User: What is the target, and where does the binder sit on it?

Expert: It is the C-type lectin domain of human C-type lectin domain family 1 member A. The site consists mostly of loops, with exposed aromatic and aliphatic side chains bordered by charged ones. All structures and binding effects here are model predictions, so experiments might show something different.

User: The target sequence is: HGDNCYQFYKDSKSWEDCKYFCLSENSTMLKINKQEDLEFAASQSYSEFFYSYWTGLLRPDSGKAWLWMDGTPFTSELFHIIIDVTSPRSRDCVAILNGMIFSKDCKELKRCVCE

The starting design, a 94-residue minibinder, is: SPELERYLRELPPEEILKNFINIVVNPFGLTEEEYSGFMREVERIKEKLEKTDDLDEQVELFKELLRYVVRKFPEKANSPKAKHVMRRIREFIQ

Predicted structure:
Amino acid sequence: HGDNCYQFYKDSKSWEDCKYFCLSENSTMLKINKQEDLEFAASQSYSEFFYSYWTGLLRPDSGKAWLWMDGTPFTSELFHIIIDVTSPRSRDCVAILNGMIFSKDCKELKRCVCE
Amino acid sequence: SPELERYLRELPPEEILKNFINIVVNPFGLTEEEYSGFMREVERIKEKLEKTDDLDEQVELFKELLRYVVRKFPEKANSPKAKHVMRRIREFIQ
């Protein structure tokens, strides 16, 4: 089926806590594979202008490639990752804020999205 | 704006400020001088927000920051994302 069942949760958690929460729901964190996924996730983020949402995209550390949780590499054809200008530390996790995609400190609290 | 009031009830003001900085800086393409001026205004508002727990005062302080953006950067709303951001900013001011 072409439509993914995404579940957006209102409680905010660290990236790692969202990972375990999604697993506890027999789900995984949001993976954006195609333009349709991107448009859907962005549209949901517009409705909550000042809230942000964790994706399943991360890197092991600042010198490494971005990987989805399943180990597949990020491709820049769909979107670009913007550096969060306000983060003072490592920015190894990726979140959606008002239709834009940012690298963020993984310990920040953001809403979970499971699929 | 009832929507802005809701966000200020639900989120710490410092989180709203951090997100607002990213929402403005990236789609508007500010010059170094424009960014510096914007960040000085953010710090001015942040200091005042730290001194009050009154929601009505917080709403008005945040509106001051929103009006700064509308006044200083009207010509920056030239991409779809920048136009969306500016439109929402104007809505929050009301």

How do they meet?

Expert: The binder's first, second and fifth helices surround the target's Phe49, Phe50 and Tyr51. The second helix also runs over the target's Leu97, Met100 and Phe102 and along its loop from Ile82 to Thr86. This design is the first baseline.

User: What happens if the binder takes Glu10 to Met, Leu11 to Ala and Arg88 to Ser?

Expert: The variant ranks far lower, with no reliable bound arrangement. In the baseline, Glu10 hydrogen-bonds to target Tyr51, Leu11 lies against target Phe50 and Tyr51, and Arg88 rests on target Phe49. Disturbing several supports of this aromatic loop probably costs too much, though no single mutation can be blamed.

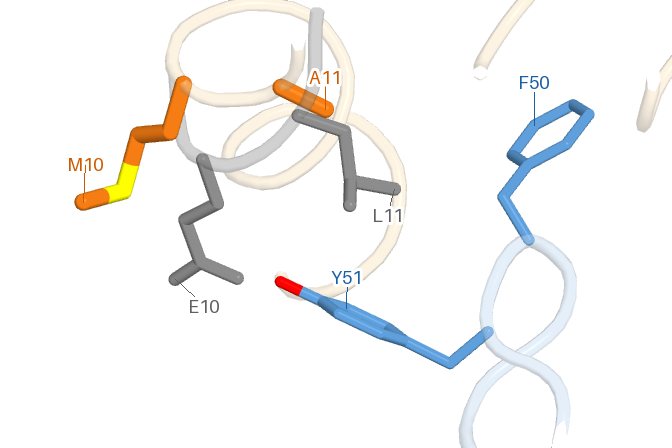
Glu10 to Met and Leu11 to Ala, overlaid on the baseline pose near Phe50 and Tyr51, with old side chains gray, new ones orange and target residues blue. These views use one predicted model apiece and draw its polar contacts as dashes; the text goes by what most predictions agree on, which may be fewer bonds.

User: What about Val25 to Tyr, in the second helix?

Expert: That is predicted to strengthen binding. Valine has no lasting contact with the target, while the longer tyrosine reaches target Val85, as does the binder's Tyr35 now. Covering this nonpolar side chain may explain the gain. The variant becomes the baseline.

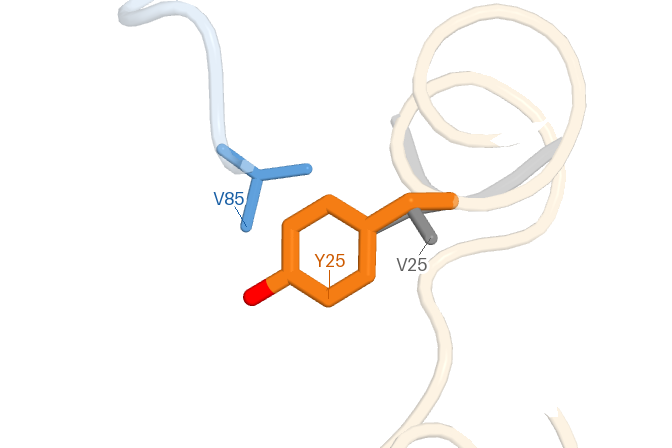
Val25 to Tyr beside target Val85.

User: And Phe92 to Ile, in the fifth helix?

Expert: It ranks lower. Phenylalanine touches both Phe49 and Phe50 of the target, but isoleucine keeps only Phe49, and binder Tyr7 slips off target Glu48. A side chain that branches close to the backbone seems unable to span both rings.

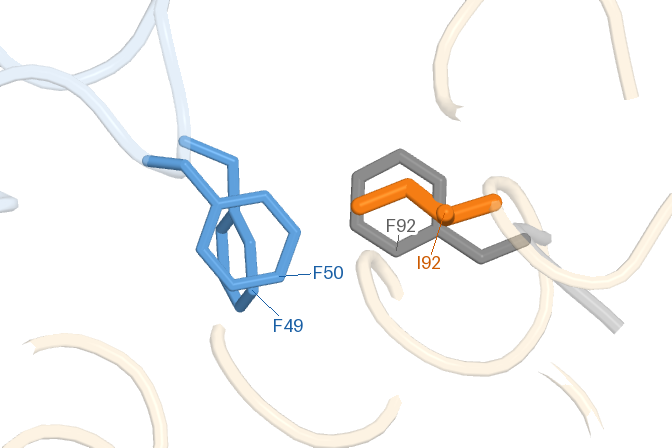
Phe92 to Ile with target Phe49 and Phe50.

User: How does Phe92 to Ala compare with the baseline?

Expert: Predicted binding weakens sharply. Alanine reaches neither ring, binder Tyr7 leaves target Glu48 and Phe49, and binder Leu11 leaves target Phe50. New contacts from binder Glu10 to target Tyr51 and binder Val85 to target Phe49 apparently cannot make up for the gap.

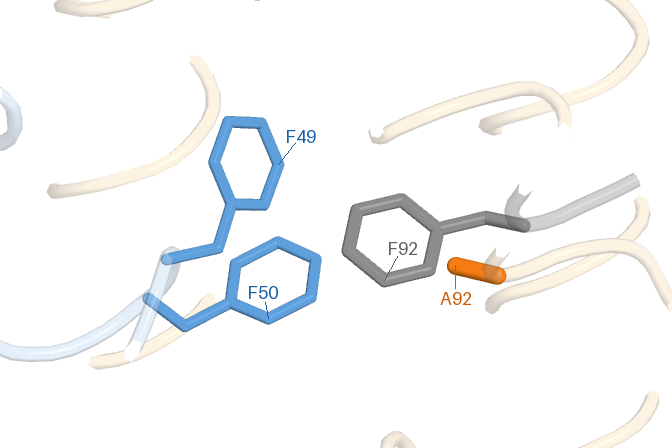
Phe92 to Ala with target Phe49 and Phe50.

User: What does Lys18 to Ile do?

Expert: The ranking hardly moves, so the baseline stays. Isoleucine keeps the contact with target Thr86 but gives up the salt bridge to target Glu108, while binder Ile23 picks up target Asn98 and Met100. Either the bridge is worth little or those additions offset it.

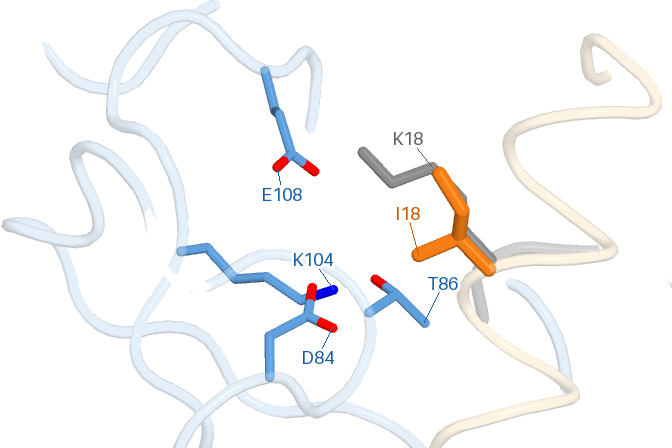
Lys18 to Ile near target Asp84, Thr86, Lys104 and Glu108.

User: And Asn26 to Ala?

Expert: This ranks higher and is carried forward. In the baseline, asparagine touches only target Ile82, whereas alanine nestles against both Ile82 and Phe102. A methyl group plausibly suits this greasy patch better than a polar amide, and alanine also favors a helix.

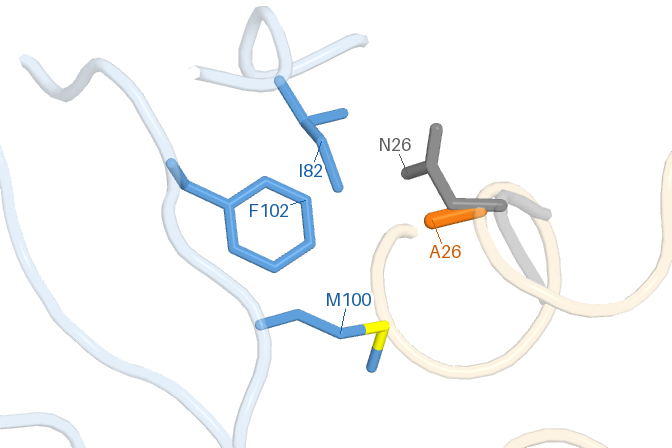
Asn26 to Ala among target Ile82, Met100 and Phe102.

User: Does Gln58 to Glu change anything?

Expert: Predicted binding is essentially unchanged, and the mutation is not kept. Neither side chain at this fourth-helix position engages the target, so the added charge has no evident partner there.

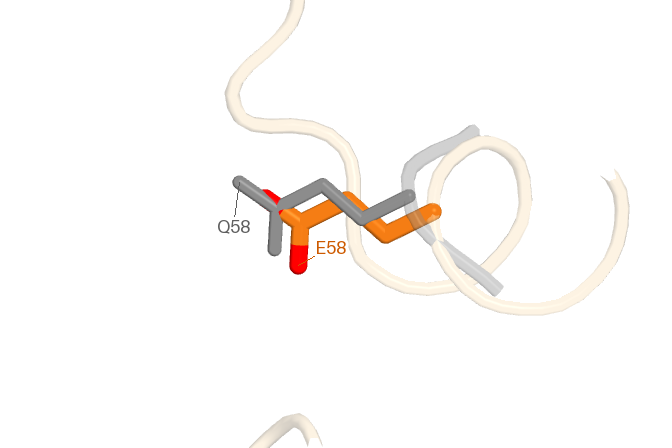
Gln58 to Glu, with no target residue close enough to draw.

User: What about Phe92 to Leu?

Expert: It ranks about level with the baseline, which keeps phenylalanine. Unlike isoleucine or alanine, leucine still touches both target Phe49 and Phe50. This suggests that nonpolar reach matters more here than an aromatic ring.

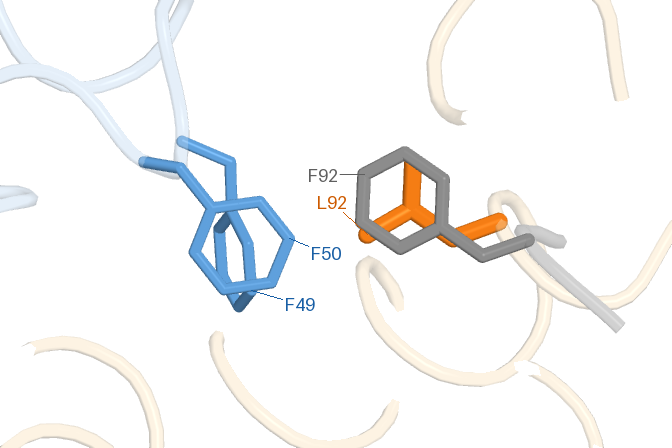
Phe92 to Leu with target Phe49 and Phe50.

User: And Arg6 to Asp, in the first helix?

Expert: The variant falls far lower in the ranking. Arginine forms a salt bridge with target Glu48, despite lying near the positive target Arg111. Aspartate makes no stable contact. Losing the bridge and bringing a negative charge toward Glu48 probably both hurt.

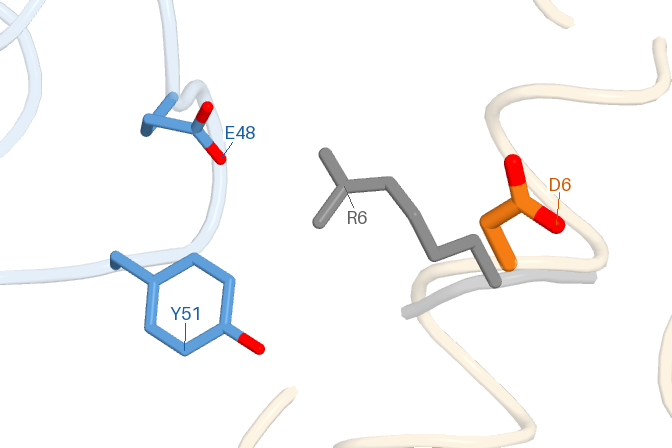
Arg6 to Asp near target Glu48 and Tyr51.

User: What if Tyr25 goes back to Val?

Expert: It ranks much the same, and tyrosine stays. Valine only grazes target Val85, where tyrosine sits firmly, and binder Arg6 is no longer close to target Arg111. With Ala26 present, tyrosine's earlier advantage is not evident, so its contribution is uncertain.

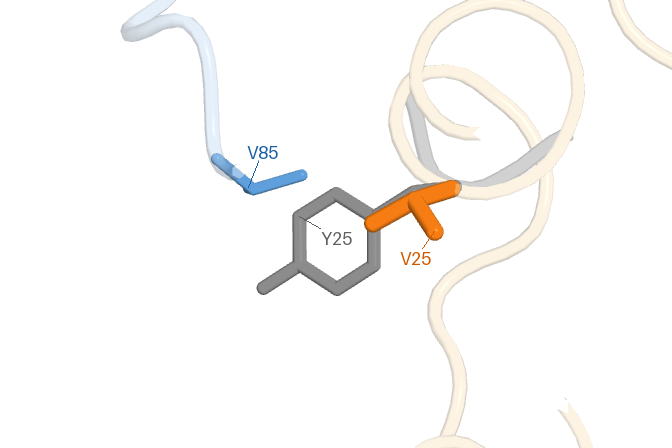
Tyr25 to Val beside target Val85.

User: How do Leu4 to Met, Leu11 to Val and Ile23 to Val fare together?

Expert: They are predicted to weaken binding greatly. Met4 loses leucine's faint touch on target Phe50, and Val11 keeps target Tyr51 but not Phe50. Val23 retains target Leu97 and trades Phe49 for Phe50 and Met100. Binder Ile16 also leaves Phe50, and binder Tyr7 shifts its hydrogen bond from the Phe49 backbone to that of Phe50. Looser packing around this ring may be responsible, despite a new salt bridge from binder Glu10 to target Arg111.

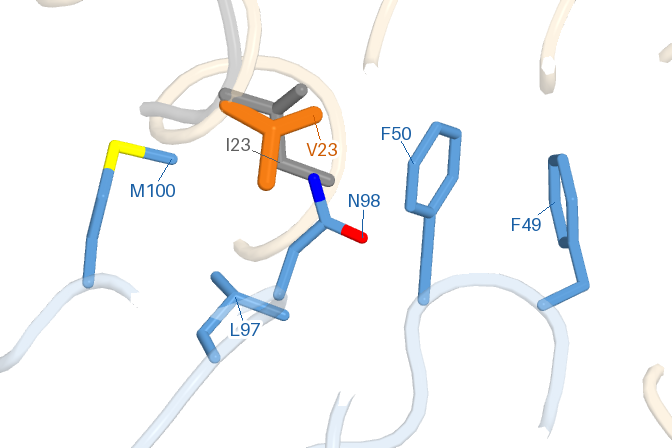
Ile23 to Val among target Phe49, Phe50, Leu97, Asn98 and Met100.

User: And Tyr7 to Lys, Lys18 to Asn and Arg88 to Met?

Expert: This combination ranks far lower, and the model finds no convincing way to dock it. Baseline Tyr7 lies along target Glu48 through Tyr51 and hydrogen-bonds to the Phe49 backbone, Lys18 pairs with target Glu108, and Arg88 covers target Phe49. Losing the tyrosine is a plausible cause, but it is not tested alone.

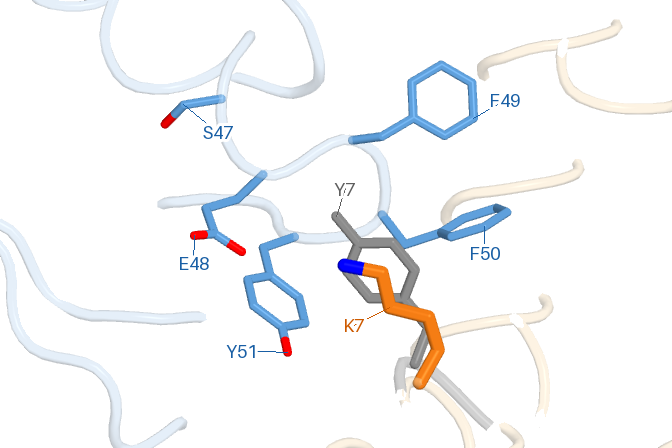
Tyr7 to Lys along target Ser47, Glu48, Phe49, Phe50 and Tyr51.

User: What about Arg6 to Lys, Asn19 to Tyr and Phe92 to Met?

Expert: Binding is predicted to weaken a great deal. Lys6 keeps the bridge to target Glu48, and Met92 still touches both target phenylalanines. Tyr19 replaces asparagine's hydrogen bond to the target's Phe50 backbone with bonds to its Phe49 backbone and Asn98, and lies against both rings. Binder Glu10 moves near the like-charged Glu48, but the contacts do not clearly explain so large a drop.

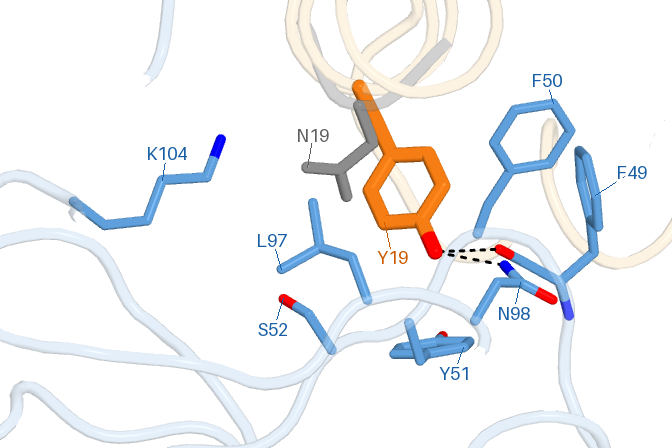
Asn19 to Tyr near target Phe49, Phe50, Tyr51, Ser52, Leu97, Asn98 and Lys104.

User: What does Lys81 to Ala do?

Expert: It makes little difference to the ranking and is not adopted. Alanine loses lysine's hydrogen bond to the target's Gly99 backbone and its contact with target Met100, which binder Ile23 now touches. The lysine appears dispensable.

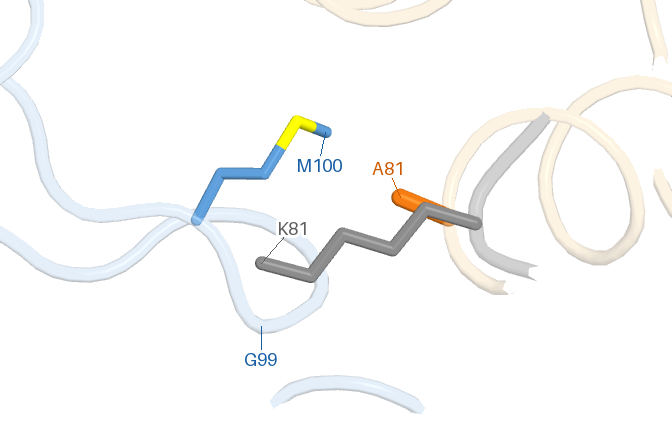
Lys81 to Ala near target Gly99 and Met100.

User: And His84 to Tyr?

Expert: Predicted binding holds steady, so histidine remains. Tyrosine stays on target Tyr46 and adds Phe49, but drops the hydrogen bond to target Asn98. Binder Lys81 gains hydrogen bonds to Tyr46 and the Asn98 backbone, while binder Glu10 approaches target Glu48. The gains and losses seem to cancel.

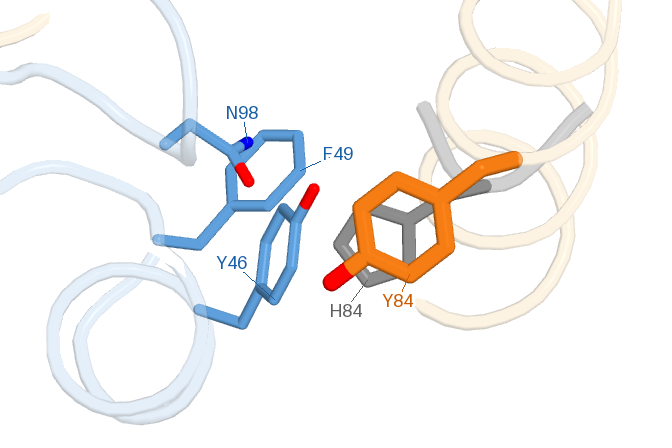
His84 to Tyr with target Tyr46, Phe49 and Asn98.

User: How about Tyr25 to Phe, Tyr35 to Phe and Lys81 to Glu?

Expert: The variant ranks alongside the baseline without replacing it. Phe25 still rests on target Val85, while Phe35 now only brushes it. Glu81 loses the bond to target Gly99 and scarcely reaches target Met100. These peripheral positions appear tolerant, even of a reversed charge.

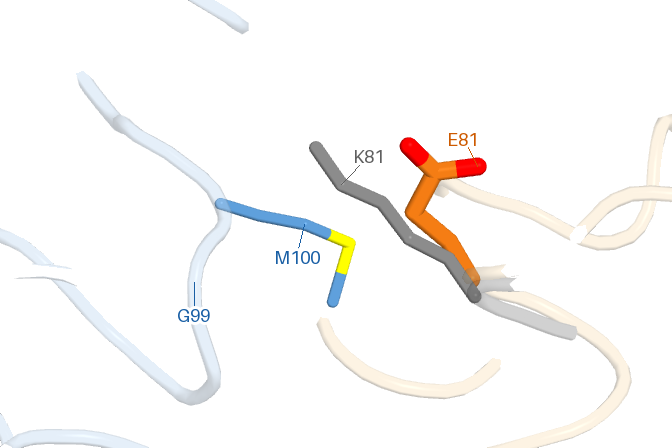
Lys81 to Glu near target Gly99 and Met100.

User: And Ile21 to Leu, Ala26 to Ile and Phe92 to Tyr?

Expert: Together they rank much lower. Leu21 loses target Thr86, and Ile26 keeps target Ile82 but loses Phe102, while Tyr92 holds both target phenylalanines. Binder Lys18 also leaves Thr86, and binder Asn22 loses its hydrogen bond to target Asp84. Extra bulk at position 26 may push the second helix away, though the effects cannot be separated.

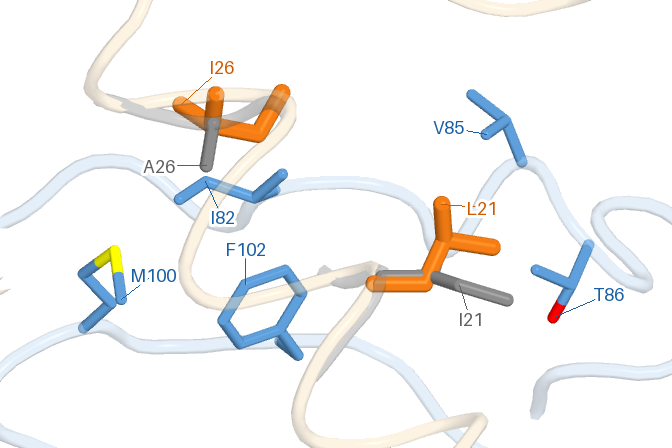
Ala26 to Ile and Ile21 to Leu near target Ile82, Val85, Thr86, Met100 and Phe102.

User: What happens with Ile23 to Tyr, Lys81 to Asn and Phe92 to Leu?

Expert: The prediction is for much weaker binding. Tyr23 extends beyond isoleucine's partners, target Phe49 and Leu97, to Phe50, Asn98 and Met100, and hydrogen-bonds to the Phe49 backbone. Binder Asn19 loses Leu97, and Asn81 keeps only Met100. Since Leu92 is neutral alone and position 81 tolerates other changes, crowding by Tyr23 is the likeliest explanation.

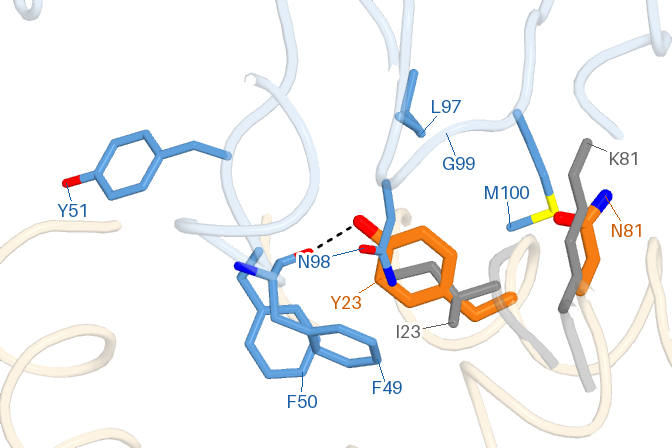
Ile23 to Tyr and Lys81 to Asn near target Phe49 through Tyr51 and Leu97 through Met100.

User: And Leu11 to Met, Asn19 to Glu and Leu66 to Met?

Expert: This set is predicted to strengthen binding and becomes the baseline. Met11 preserves the contacts with target Phe50 and Tyr51, and Met66 reaches Phe50, which Leu66 does not. Glu19 stays on target Leu97 and exchanges the bond to the Phe50 backbone for a hydrogen bond to target Ser52 and salt bridges to target Lys104 and Lys110. Binder Arg88 gains a bond to the target's Tyr46 backbone, while binder Tyr7 stops packing against target Phe49. Matched charges and fuller coverage of Phe50 could both help, but neither is isolated.

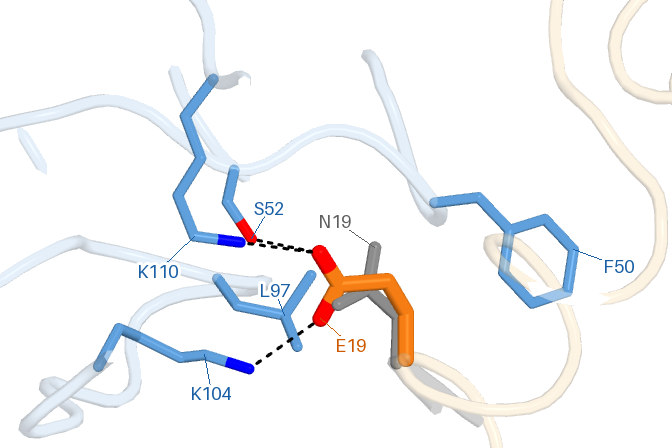
Asn19 to Glu with target Phe50, Ser52, Leu97, Lys104 and Lys110.

User: Which design is best overall?

Expert: That last variant, which ranks far higher than the start and has a confidently predicted interface. It carries Leu11 to Met, Asn19 to Glu, Val25 to Tyr, Asn26 to Ala and Leu66 to Met.

Its sequence is: SPELERYLREMPPEEILKEFINIVYAPFGLTEEEYSGFMREVERIKEKLEKTDDLDEQVELFKELMRYVVRKFPEKANSPKAKHVMRRIREFIQ

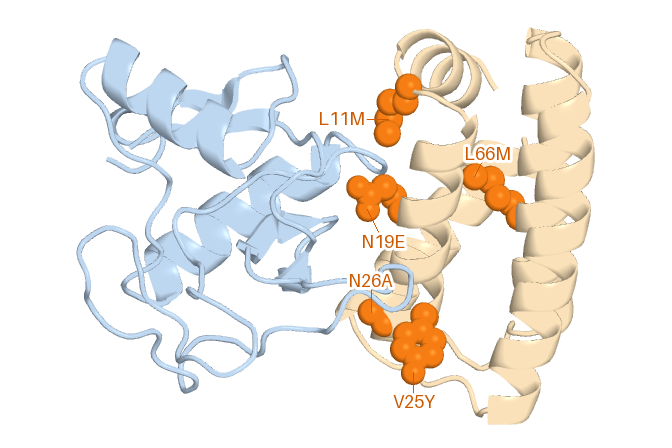
The final complex, with the target pale blue, the binder pale orange and side chains that differ from the start as orange spheres.

User: So what does this target want from a binder?

Expert: The predictions favor a snug, largely nonpolar cradle for the target's Phe49, Phe50 and Tyr51, formed by binder Tyr7, Met11, Ile16, Phe20, Ile23, Met66 and Phe92. Position 92 does best with phenylalanine or leucine, reaching both target phenylalanines. At position 26, small alanine suits the target's Ile82 and Phe102.

Around that core, they favor binder Arg6 opposite target Glu48 and, on evidence from a combined variant, binder Glu19 facing target Lys104 and Lys110. Binder Ile21 and Asn22 hold the target's Asp84 to Thr86 stretch, while binder positions 18, 25, 58, 81 and 84 allow some freedom.

They disfavor aspartate at binder position 6 and alanine or isoleucine at 92. Less certainly, since these occur only in combinations, they disfavor replacing Tyr7, shrinking position 11, or putting bulky side chains at 19, 23 or 26, even when the bulk adds contacts.